Design review of a minibinder against RsfS

The target is the ribosomal silencing factor RsfS from Gammaproteobacteria.

Target sequence: MTKVERVREALEQAKADDIVVLDVRSLTDITDTMIVASGTSTRHVTSIGRKVDDALRAAGYKPQGVEGLGDGEWVLIDCADVITHVMHPKTRAFYALEKLWSEEFGAREDGRRERGPRR

Starting binder sequence: SFFAVLKYYLGKLLRKAKKKGYDKEVKEIEKNAKDELKKVSDEDYKGLTFEEVMKTPLFQYILQIDKILRQ

Modelled complex:
């Protein structure tokens, strides 16, 4: 089971919402994969973050950094080639950041790329 | 917070650059980033849209280091 699969499983078990997995290797050297998810409350966000951190450690990984567990607005778990963000839905700056990393934003100009293939 | 995430990414990229032997290439950027961190706080980033954050010096330094790492 890959590191990405372990994080995704932990997010699902914690009942996180709107789980998105982004391959950012062509966009940045920060990491290889960004995983984004939402919790329904600050308490839920913190709980999700702790479960992800626990799952990674149980699998033998050692997260390089964990930020935001105290406030529950935006939790970051840095596990080297996989960084996970768990956010309260009202944290609008992250939704804009997610657009930056997404294929839609990276490929961008909307439907332009799509009009190329066998239409 | 957005500020906390930017600080974390800045630190991560600086450490990665030094580990890869880009100490000279990022030396001035690191100095400027540390100077900027003395002048700004989480309060300065509250209410900024992502587009506004992209124009801040901290975000620009992150992009510069990232560009060095991706060369």
């Amino acid at each position: 089971m890959t590191k990405v699969e372990r994080v995704r499983e932990a997010l699902e078990q914690a009942k996180a919402d709107d789980i998105v997995v982004l391959d950012v290797r062509s966009l940045t050297d920060i990491t290889d994969t960004m995983i984004v998810a939402s919790g329904t409350s600050t308490r839920h966000v913190t709980s999700i973050g702790r479960k992800v951190d626990d799952a990674l450690r149980a699998a033998g990984y050692k997260p390089q950094g964990v930020e935001g567990l105290g406030d529950g607005e935006w939790v970051l778990i840095d596990c080297a080639d996989v960084i996970t963000h768990v956010m309260h839905p009202k944290t609008r700056a992250f939704y804009a950041l997610e657009k930056l990393w997404s294929e839609e934003f990276g490929a961008r100009e909307d439907g332009r790329r799509e009009r190329g293939p066998r239409r | 917070s957005f500020f906390a995430v930017l600080k974390y990414y800045l630190g991560k990229l600086l450490r990665k650059a030094k580990k890869k032997g880009y100490d000279k290439e990022v030396k001035e950027i690191e100095k400027n980033a540390k100077d900027e961190l003395k002048k700004v706080s989480d309060e300065d980033y509250k209410g900024l849209t992502f587009e506004e954050v992209m124009k801040t010096p901290l975000f620009q330094y992150i992009l510069q280091i990232d560009k060095i790492l991706r060369q």

All structures and binding outcomes described here were computed, and none was measured.

The first mutant put glutamine in place of binder Tyr8 and asparagine in place of Asp66. Tyr8, in helix 1, lay against target Gly65, Glu67 and Leu76 and hydrogen-bonded to Asp78. Binder Asp66, in helix 4, hydrogen-bonded to target Thr28 and the Asp29 backbone. Predicted binding was greatly diminished, so the starting design remained the reference. The mutant could not be placed reliably on the target; losing the ring, the charge or both may have been responsible.

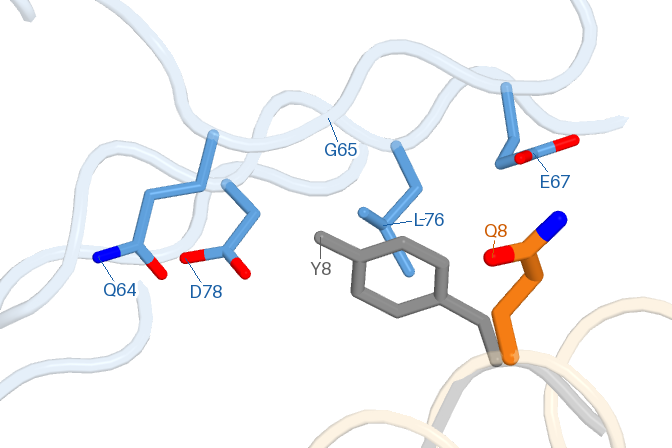
Glutamine in place of Tyr8, overlaid on the starting pose near target Glu67, Leu76 and Asp78, with the old side chain gray, the new one orange and target residues blue. These views use one predicted model apiece and draw its polar contacts as dashes; the description keeps to bonds found in a majority of the models.

Isoleucine was tried in place of Phe50, a helix 3 residue that touched target Ala96 and Leu97. Predicted affinity went up, and this mutant became the reference. Ile50 kept target Ala96 and exchanged Leu97 for Leu100, suggesting that an aliphatic side chain fitted this hydrophobic patch well in that design.

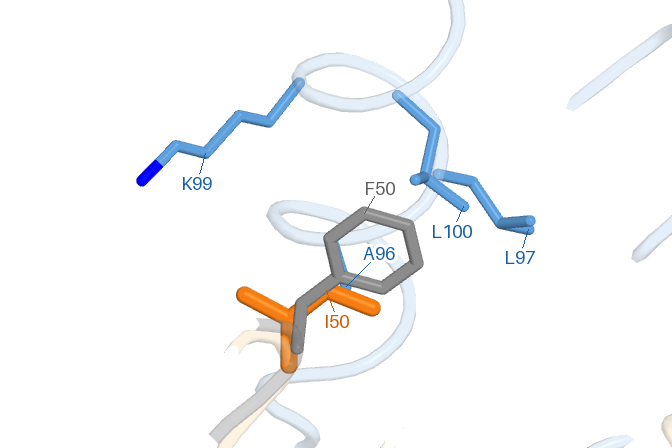
Isoleucine in place of Phe50, with target Ala96, Leu97 and Leu100.

Next came methionine in place of Phe2, which touched target Trp74 and Ala93, and lysine in place of Met54, which touched target Leu100. Modelled binding moved upward, and both changes were carried forward. Met2 lay against target Trp74 and Tyr95, while Lys54 retained target Leu100 and added a salt bridge to Glu103. Methionine's flexibility or the new charge pair could explain the gain, but neither was tested alone.

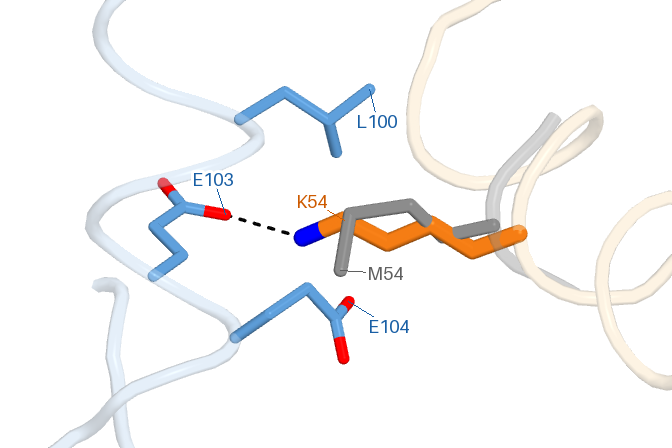
Lysine in place of Met54, with target Leu100, Glu103 and Glu104.

Isoleucine was then examined in place of Met2, which met target Trp74 and Tyr95 from helix 1. Predicted binding was essentially unaffected, and methionine stayed. Isoleucine reached the same aromatic residues, so either aliphatic shape appeared adequate.

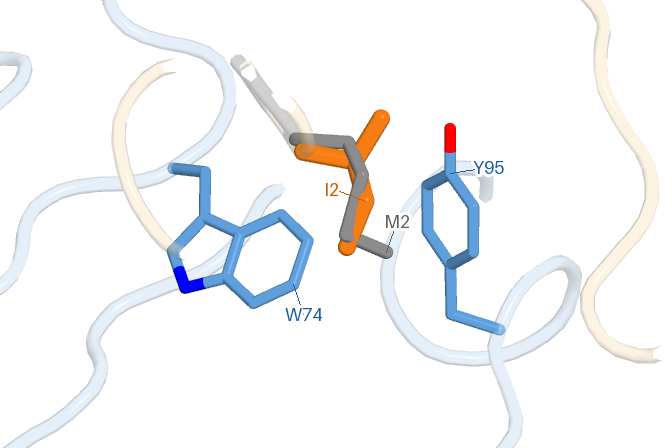
Isoleucine in place of Met2, with target Trp74 and Tyr95.

Another mutant had asparagine in place of Leu63, which rested against target Glu104 from helix 4. Computed affinity held roughly steady, leaving the reference unchanged. Asn63 made no lasting target contact, and binder Phe59 also lost touch with target Glu104, implying that these contacts contributed little.

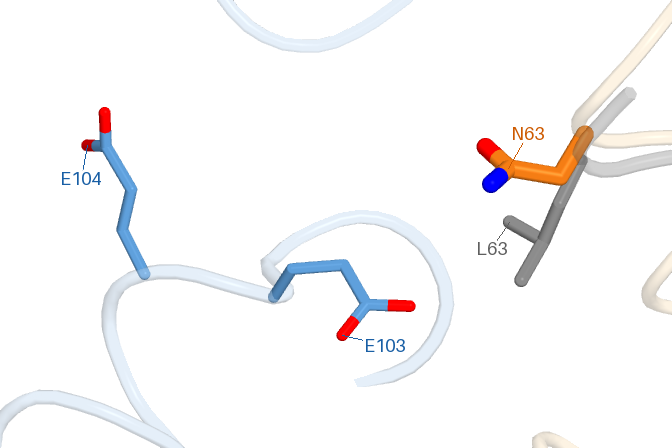
Asparagine in place of Leu63, with target Glu103 and Glu104.

Glutamine in place of Leu63 put a longer amide at the same position beside target Glu104. Modelled binding moved neither up nor down to speak of, and leucine was kept. Glutamine also found no steady partner, again suggesting an undemanding position.

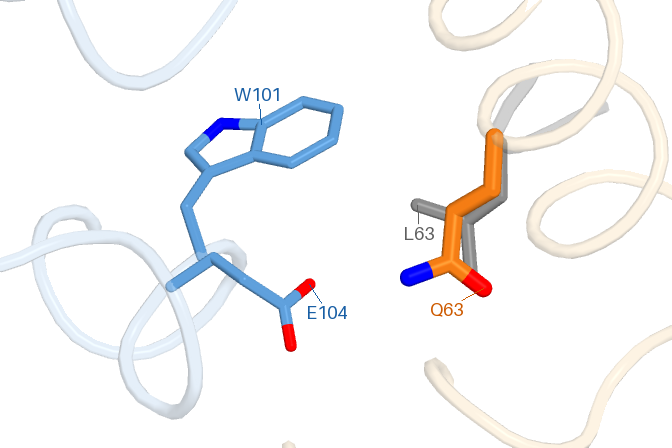
Glutamine in place of Leu63, with target Trp101 and Glu104.

Methionine in place of Ser1 was paired with tyrosine in place of Leu69. The terminal serine grazed target Asp71 and Trp74, while the leucine, in helix 4, touched target Asp29. Predicted binding was sharply diminished, and the pair was dropped. Met1 lay against target Glu67, Gly68 and Trp74, and Tyr69 still met target Asp29, so the contacts did not explain the loss.

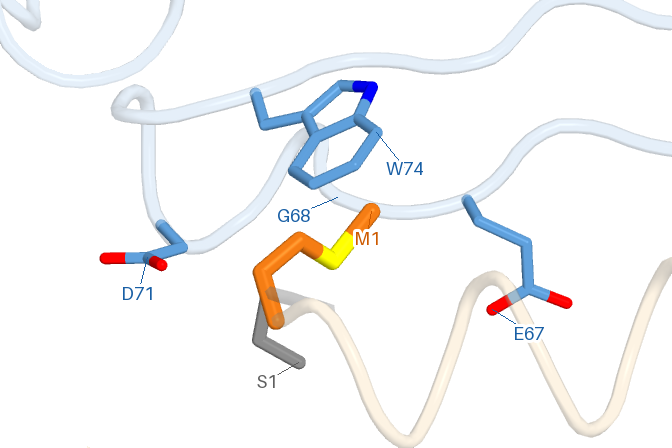
Methionine in place of Ser1, with target Glu67, Gly68, Asp71 and Trp74.

The following mutant carried isoleucine in place of Lys18, which had no regular target contact, and phenylalanine in place of Ile50, which now touched target Tyr95 and Leu100. Expected affinity held about steady, and neither change was kept. Ile18 stayed off the interface, and Phe50 touched only target Leu100. Isoleucine's earlier advantage at position 50 may have depended on its neighbours, or the change at 18 may have offset its removal.

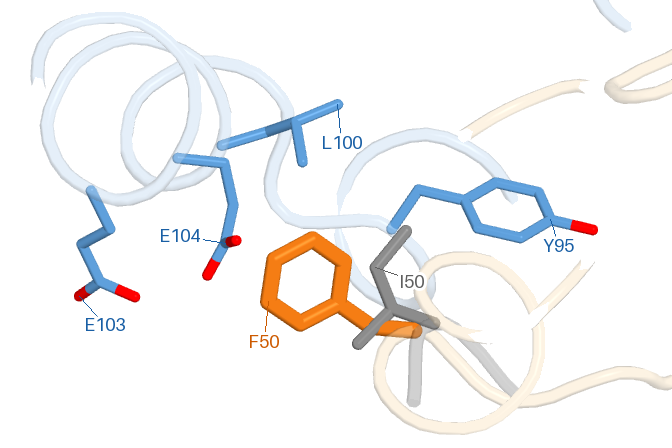
Phenylalanine in place of Ile50, with target Tyr95 and Leu100.

Lysine in place of Ser1, loosely beside target Asp71 and Trp74, came with histidine in place of Lys54, which touched target Leu100 and paired with Glu103. Relative to the reference, modelled binding moved downward. Lys1 only brushed the target, while His54 kept target Leu100 but lacked the salt bridge. A mostly neutral histidine may suit this acidic surface less well, although the two changes were not separated.

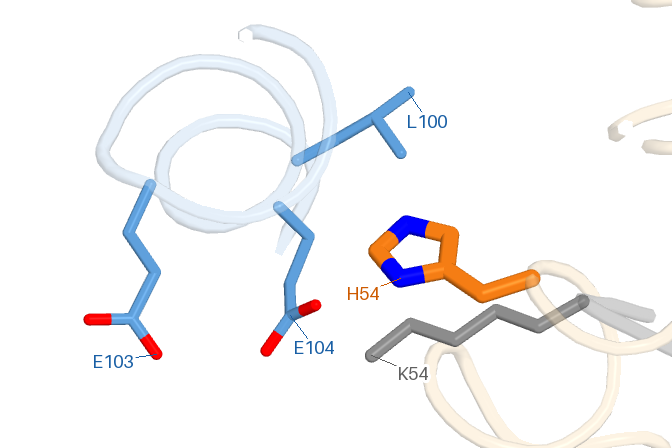
Histidine in place of Lys54, with target Leu100, Glu103 and Glu104.

Asparagine was examined in place of Leu69, whose nonpolar side chain lay against target Asp29. Predicted binding was enhanced, and this mutant became the reference. Asn69 kept the contact and added a hydrogen bond, while binder Leu13 and Lys16 also settled against that aspartate. A short hydrogen-bond donor probably complemented the acidic residue better than a hydrocarbon did.

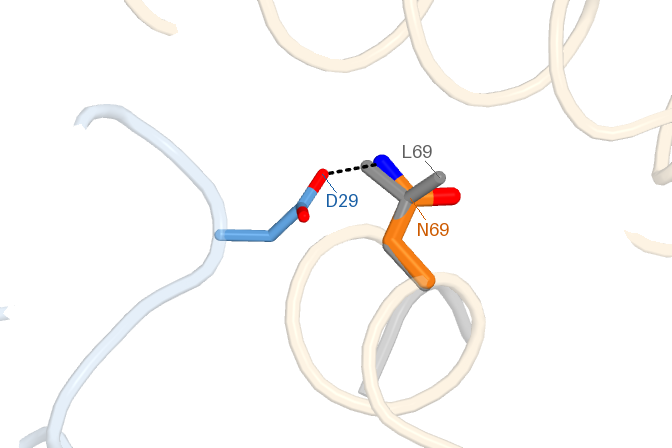
Asparagine in place of Leu69, with target Asp29.

Leucine was then put in place of both Lys16 and Asp66. Each had hydrogen-bonded to the backbone of target Asp29; the lysine also formed a salt bridge with its side chain, and the binder aspartate bonded to target Thr28. Predicted affinity went down steeply. Leu16 merely touched target Asp29, Leu66 skimmed target Thr28 and Phe105, and binder Asn69 lost its hydrogen bond. Stripping polar partners from this target loop was the likely cause, with each change's share unknown.

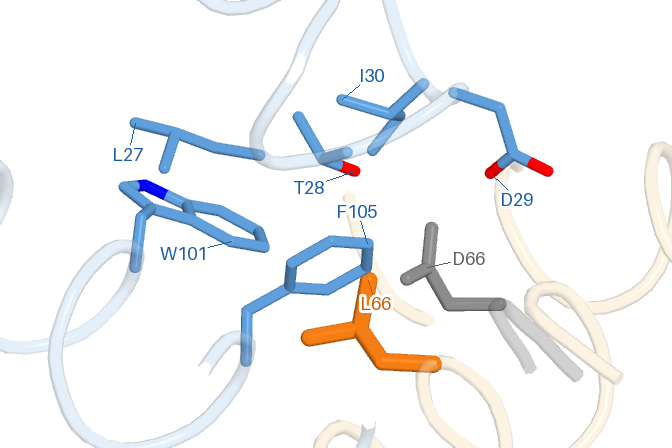
Leucine in place of Asp66, with target Thr28, Asp29 and Phe105.

Asparagine in place of Ser1, at the fringe of target Asp71 and Trp74, accompanied tyrosine in place of Lys12. That helix 1 lysine lay along target Ile30 and Ile83, formed a salt bridge with Asp78, and hydrogen-bonded to Gln64 and the Ala80 backbone. Modelled binding moved far below the reference. Asn1 behaved much like serine, whereas Tyr12 retained target Ile30 and Ala80 but lost Asp78, Gln64 and Ile83. This pointed to the missing lysine without isolating it.

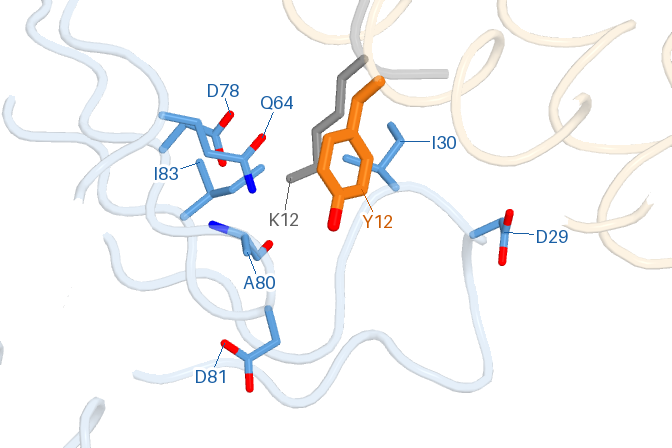
Tyrosine in place of Lys12, with target Ile30, Gln64, Asp78 and Ala80.

Glutamate was examined in place of Asp66, which bonded to target Thr28 and the Asp29 backbone and touched Phe105. Predicted binding was diminished, and aspartate stayed. Glu66 kept the hydrogen bonds but lost target Phe105, and binder Arg70 no longer rested against target Leu27 and Thr28. With the charge conserved, the extra length probably disturbed the fit around the loop.

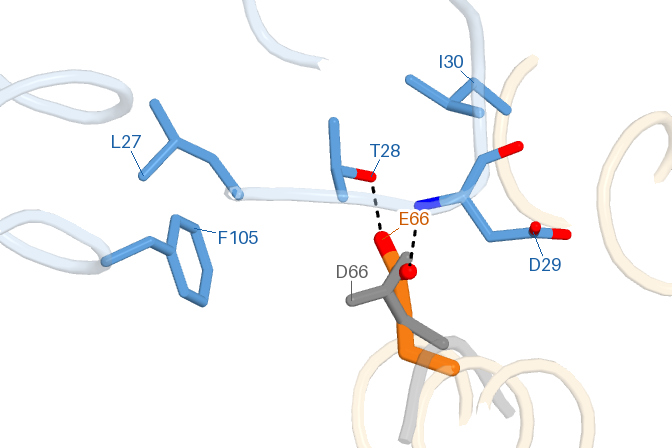
Glutamate in place of Asp66, with target Leu27, Thr28, Asp29 and Phe105.

Arginine in place of Lys12, the partner of target Gln64, Asp78 and Ala80, was combined with methionine in place of Ile62, which scarcely reached target Phe105. Computed affinity went down, and neither change was retained. Met62 made fuller contact with that ring. Arg12 preserved the salt bridge and bonded to the backbones of target Ile30 and Ala80, but lost Gln64. Its broader charged group may have fitted less well, though methionine could also have been responsible.

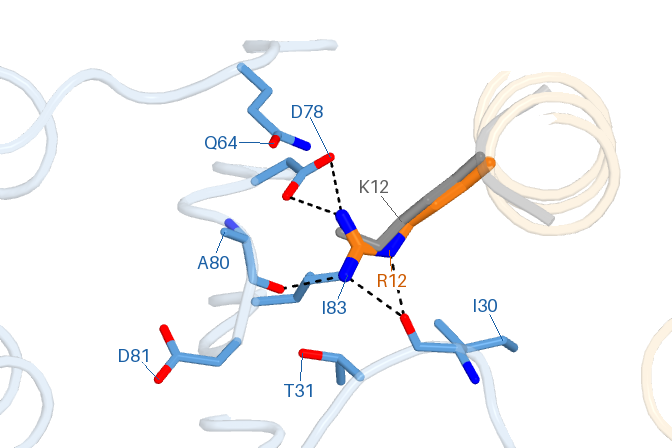
Arginine in place of Lys12, with target Ile30, Gln64, Asp78 and Ala80.

Leucine was tried in place of Ile50, which in this reference touched target Leu100. Modelled binding showed no clear movement, and isoleucine was kept. Leu50 made the same contact, suggesting that the position of the branch mattered little.

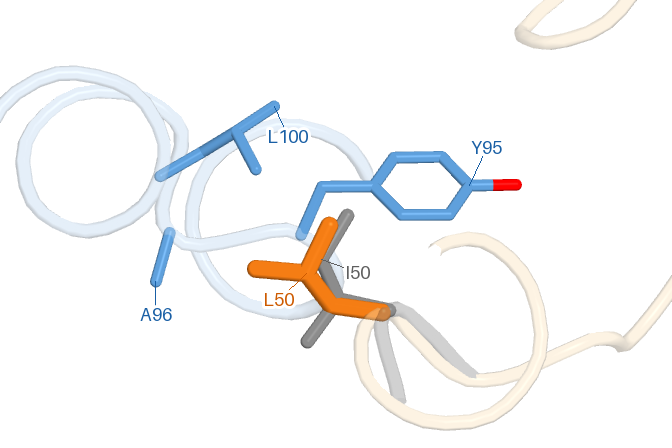
Leucine in place of Ile50, with target Tyr95, Ala96 and Leu100.

Leucine in place of Val5, which sat against target Trp74 and Leu76, came with aspartate in place of Lys54, now paired with target Glu104. Predicted binding was diminished, and the reference stood. Leu5 lost target Leu76, and binder Tyr9 no longer lay against target His85. Asp54 touched target Phe105 and paired with Arg108, but came close to the like-charged Glu109. Crowding at position 5, the charge reversal at 54, or both could account for the result.

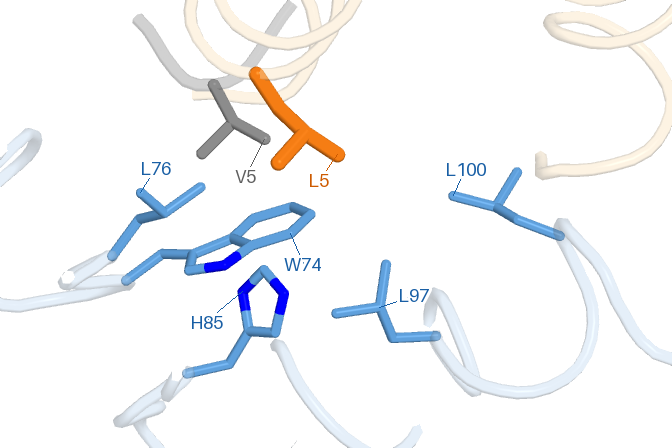
Leucine in place of Val5, with target Trp74, Leu76 and His85.

Lysine was put in place of Asn69, which hydrogen-bonded to target Asp29. Predicted affinity went down sharply. Lys69 touched the aspartate without forming a hydrogen bond or salt bridge, and binder Arg70 stopped resting against it. Geometry apparently mattered more than opposite charge, perhaps because binder Lys16, Lys20 and Arg70 already supplied positive charge nearby.

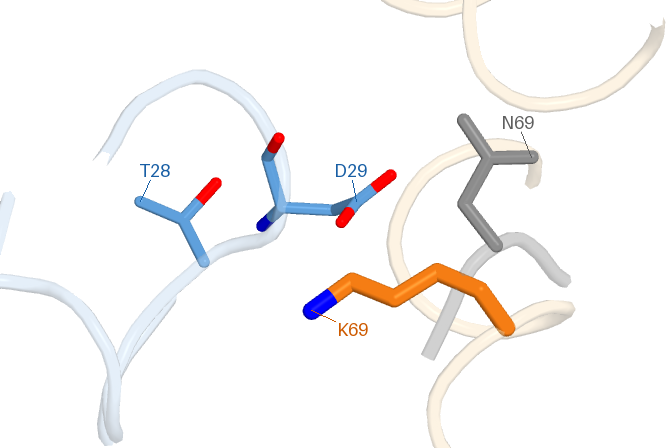
Lysine in place of Asn69, with target Thr28 and Asp29.

The best design overall carried Met2, Ile50, Lys54 and Asn69, and was predicted to bind far better than the start, with a confidently modelled interface.

Final binder sequence: SMFAVLKYYLGKLLRKAKKKGYDKEVKEIEKNAKDELKKVSDEDYKGLTIEEVKKTPLFQYILQIDKINRQ

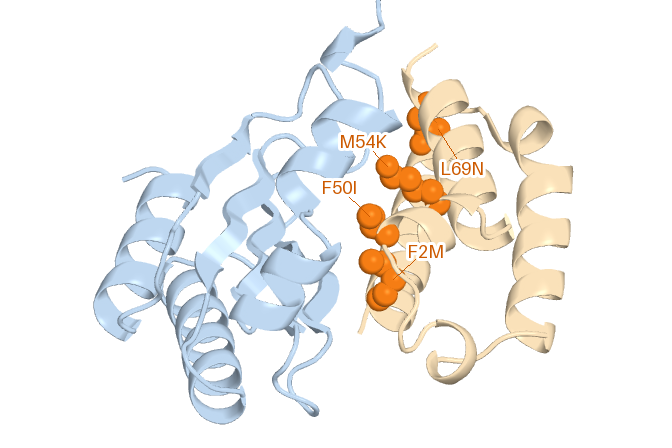
The whole final complex, with the target pale blue, the binder pale orange and side chains that differ from the start shown as orange spheres.

The predictions favored closely fitted polar partners for the target loop around Thr28 and Asp29: lysine at binder position 16, a short aspartate at 66 and asparagine at 69, supported by Lys20 and Arg70. Around target Asp78, they favored keeping binder Tyr8 and Lys12. Hydrophobic residues at binder positions 2, 5 and 50, together with Tyr9, covered target Trp74, Leu76, Tyr95 and Leu100, while binder Lys54 faced target Glu103 or Glu104. Binder positions 2, 50 and 63 tolerated some variation.

The clearest changes to avoid were glutamate at binder position 66 and lysine at 69. With less certainty, since the evidence came from paired changes, the predictions also disfavored replacing Tyr8, Lys12 or Lys16, enlarging Val5, neutralizing Asp66, removing the positive charge at 54, or putting tyrosine at 69.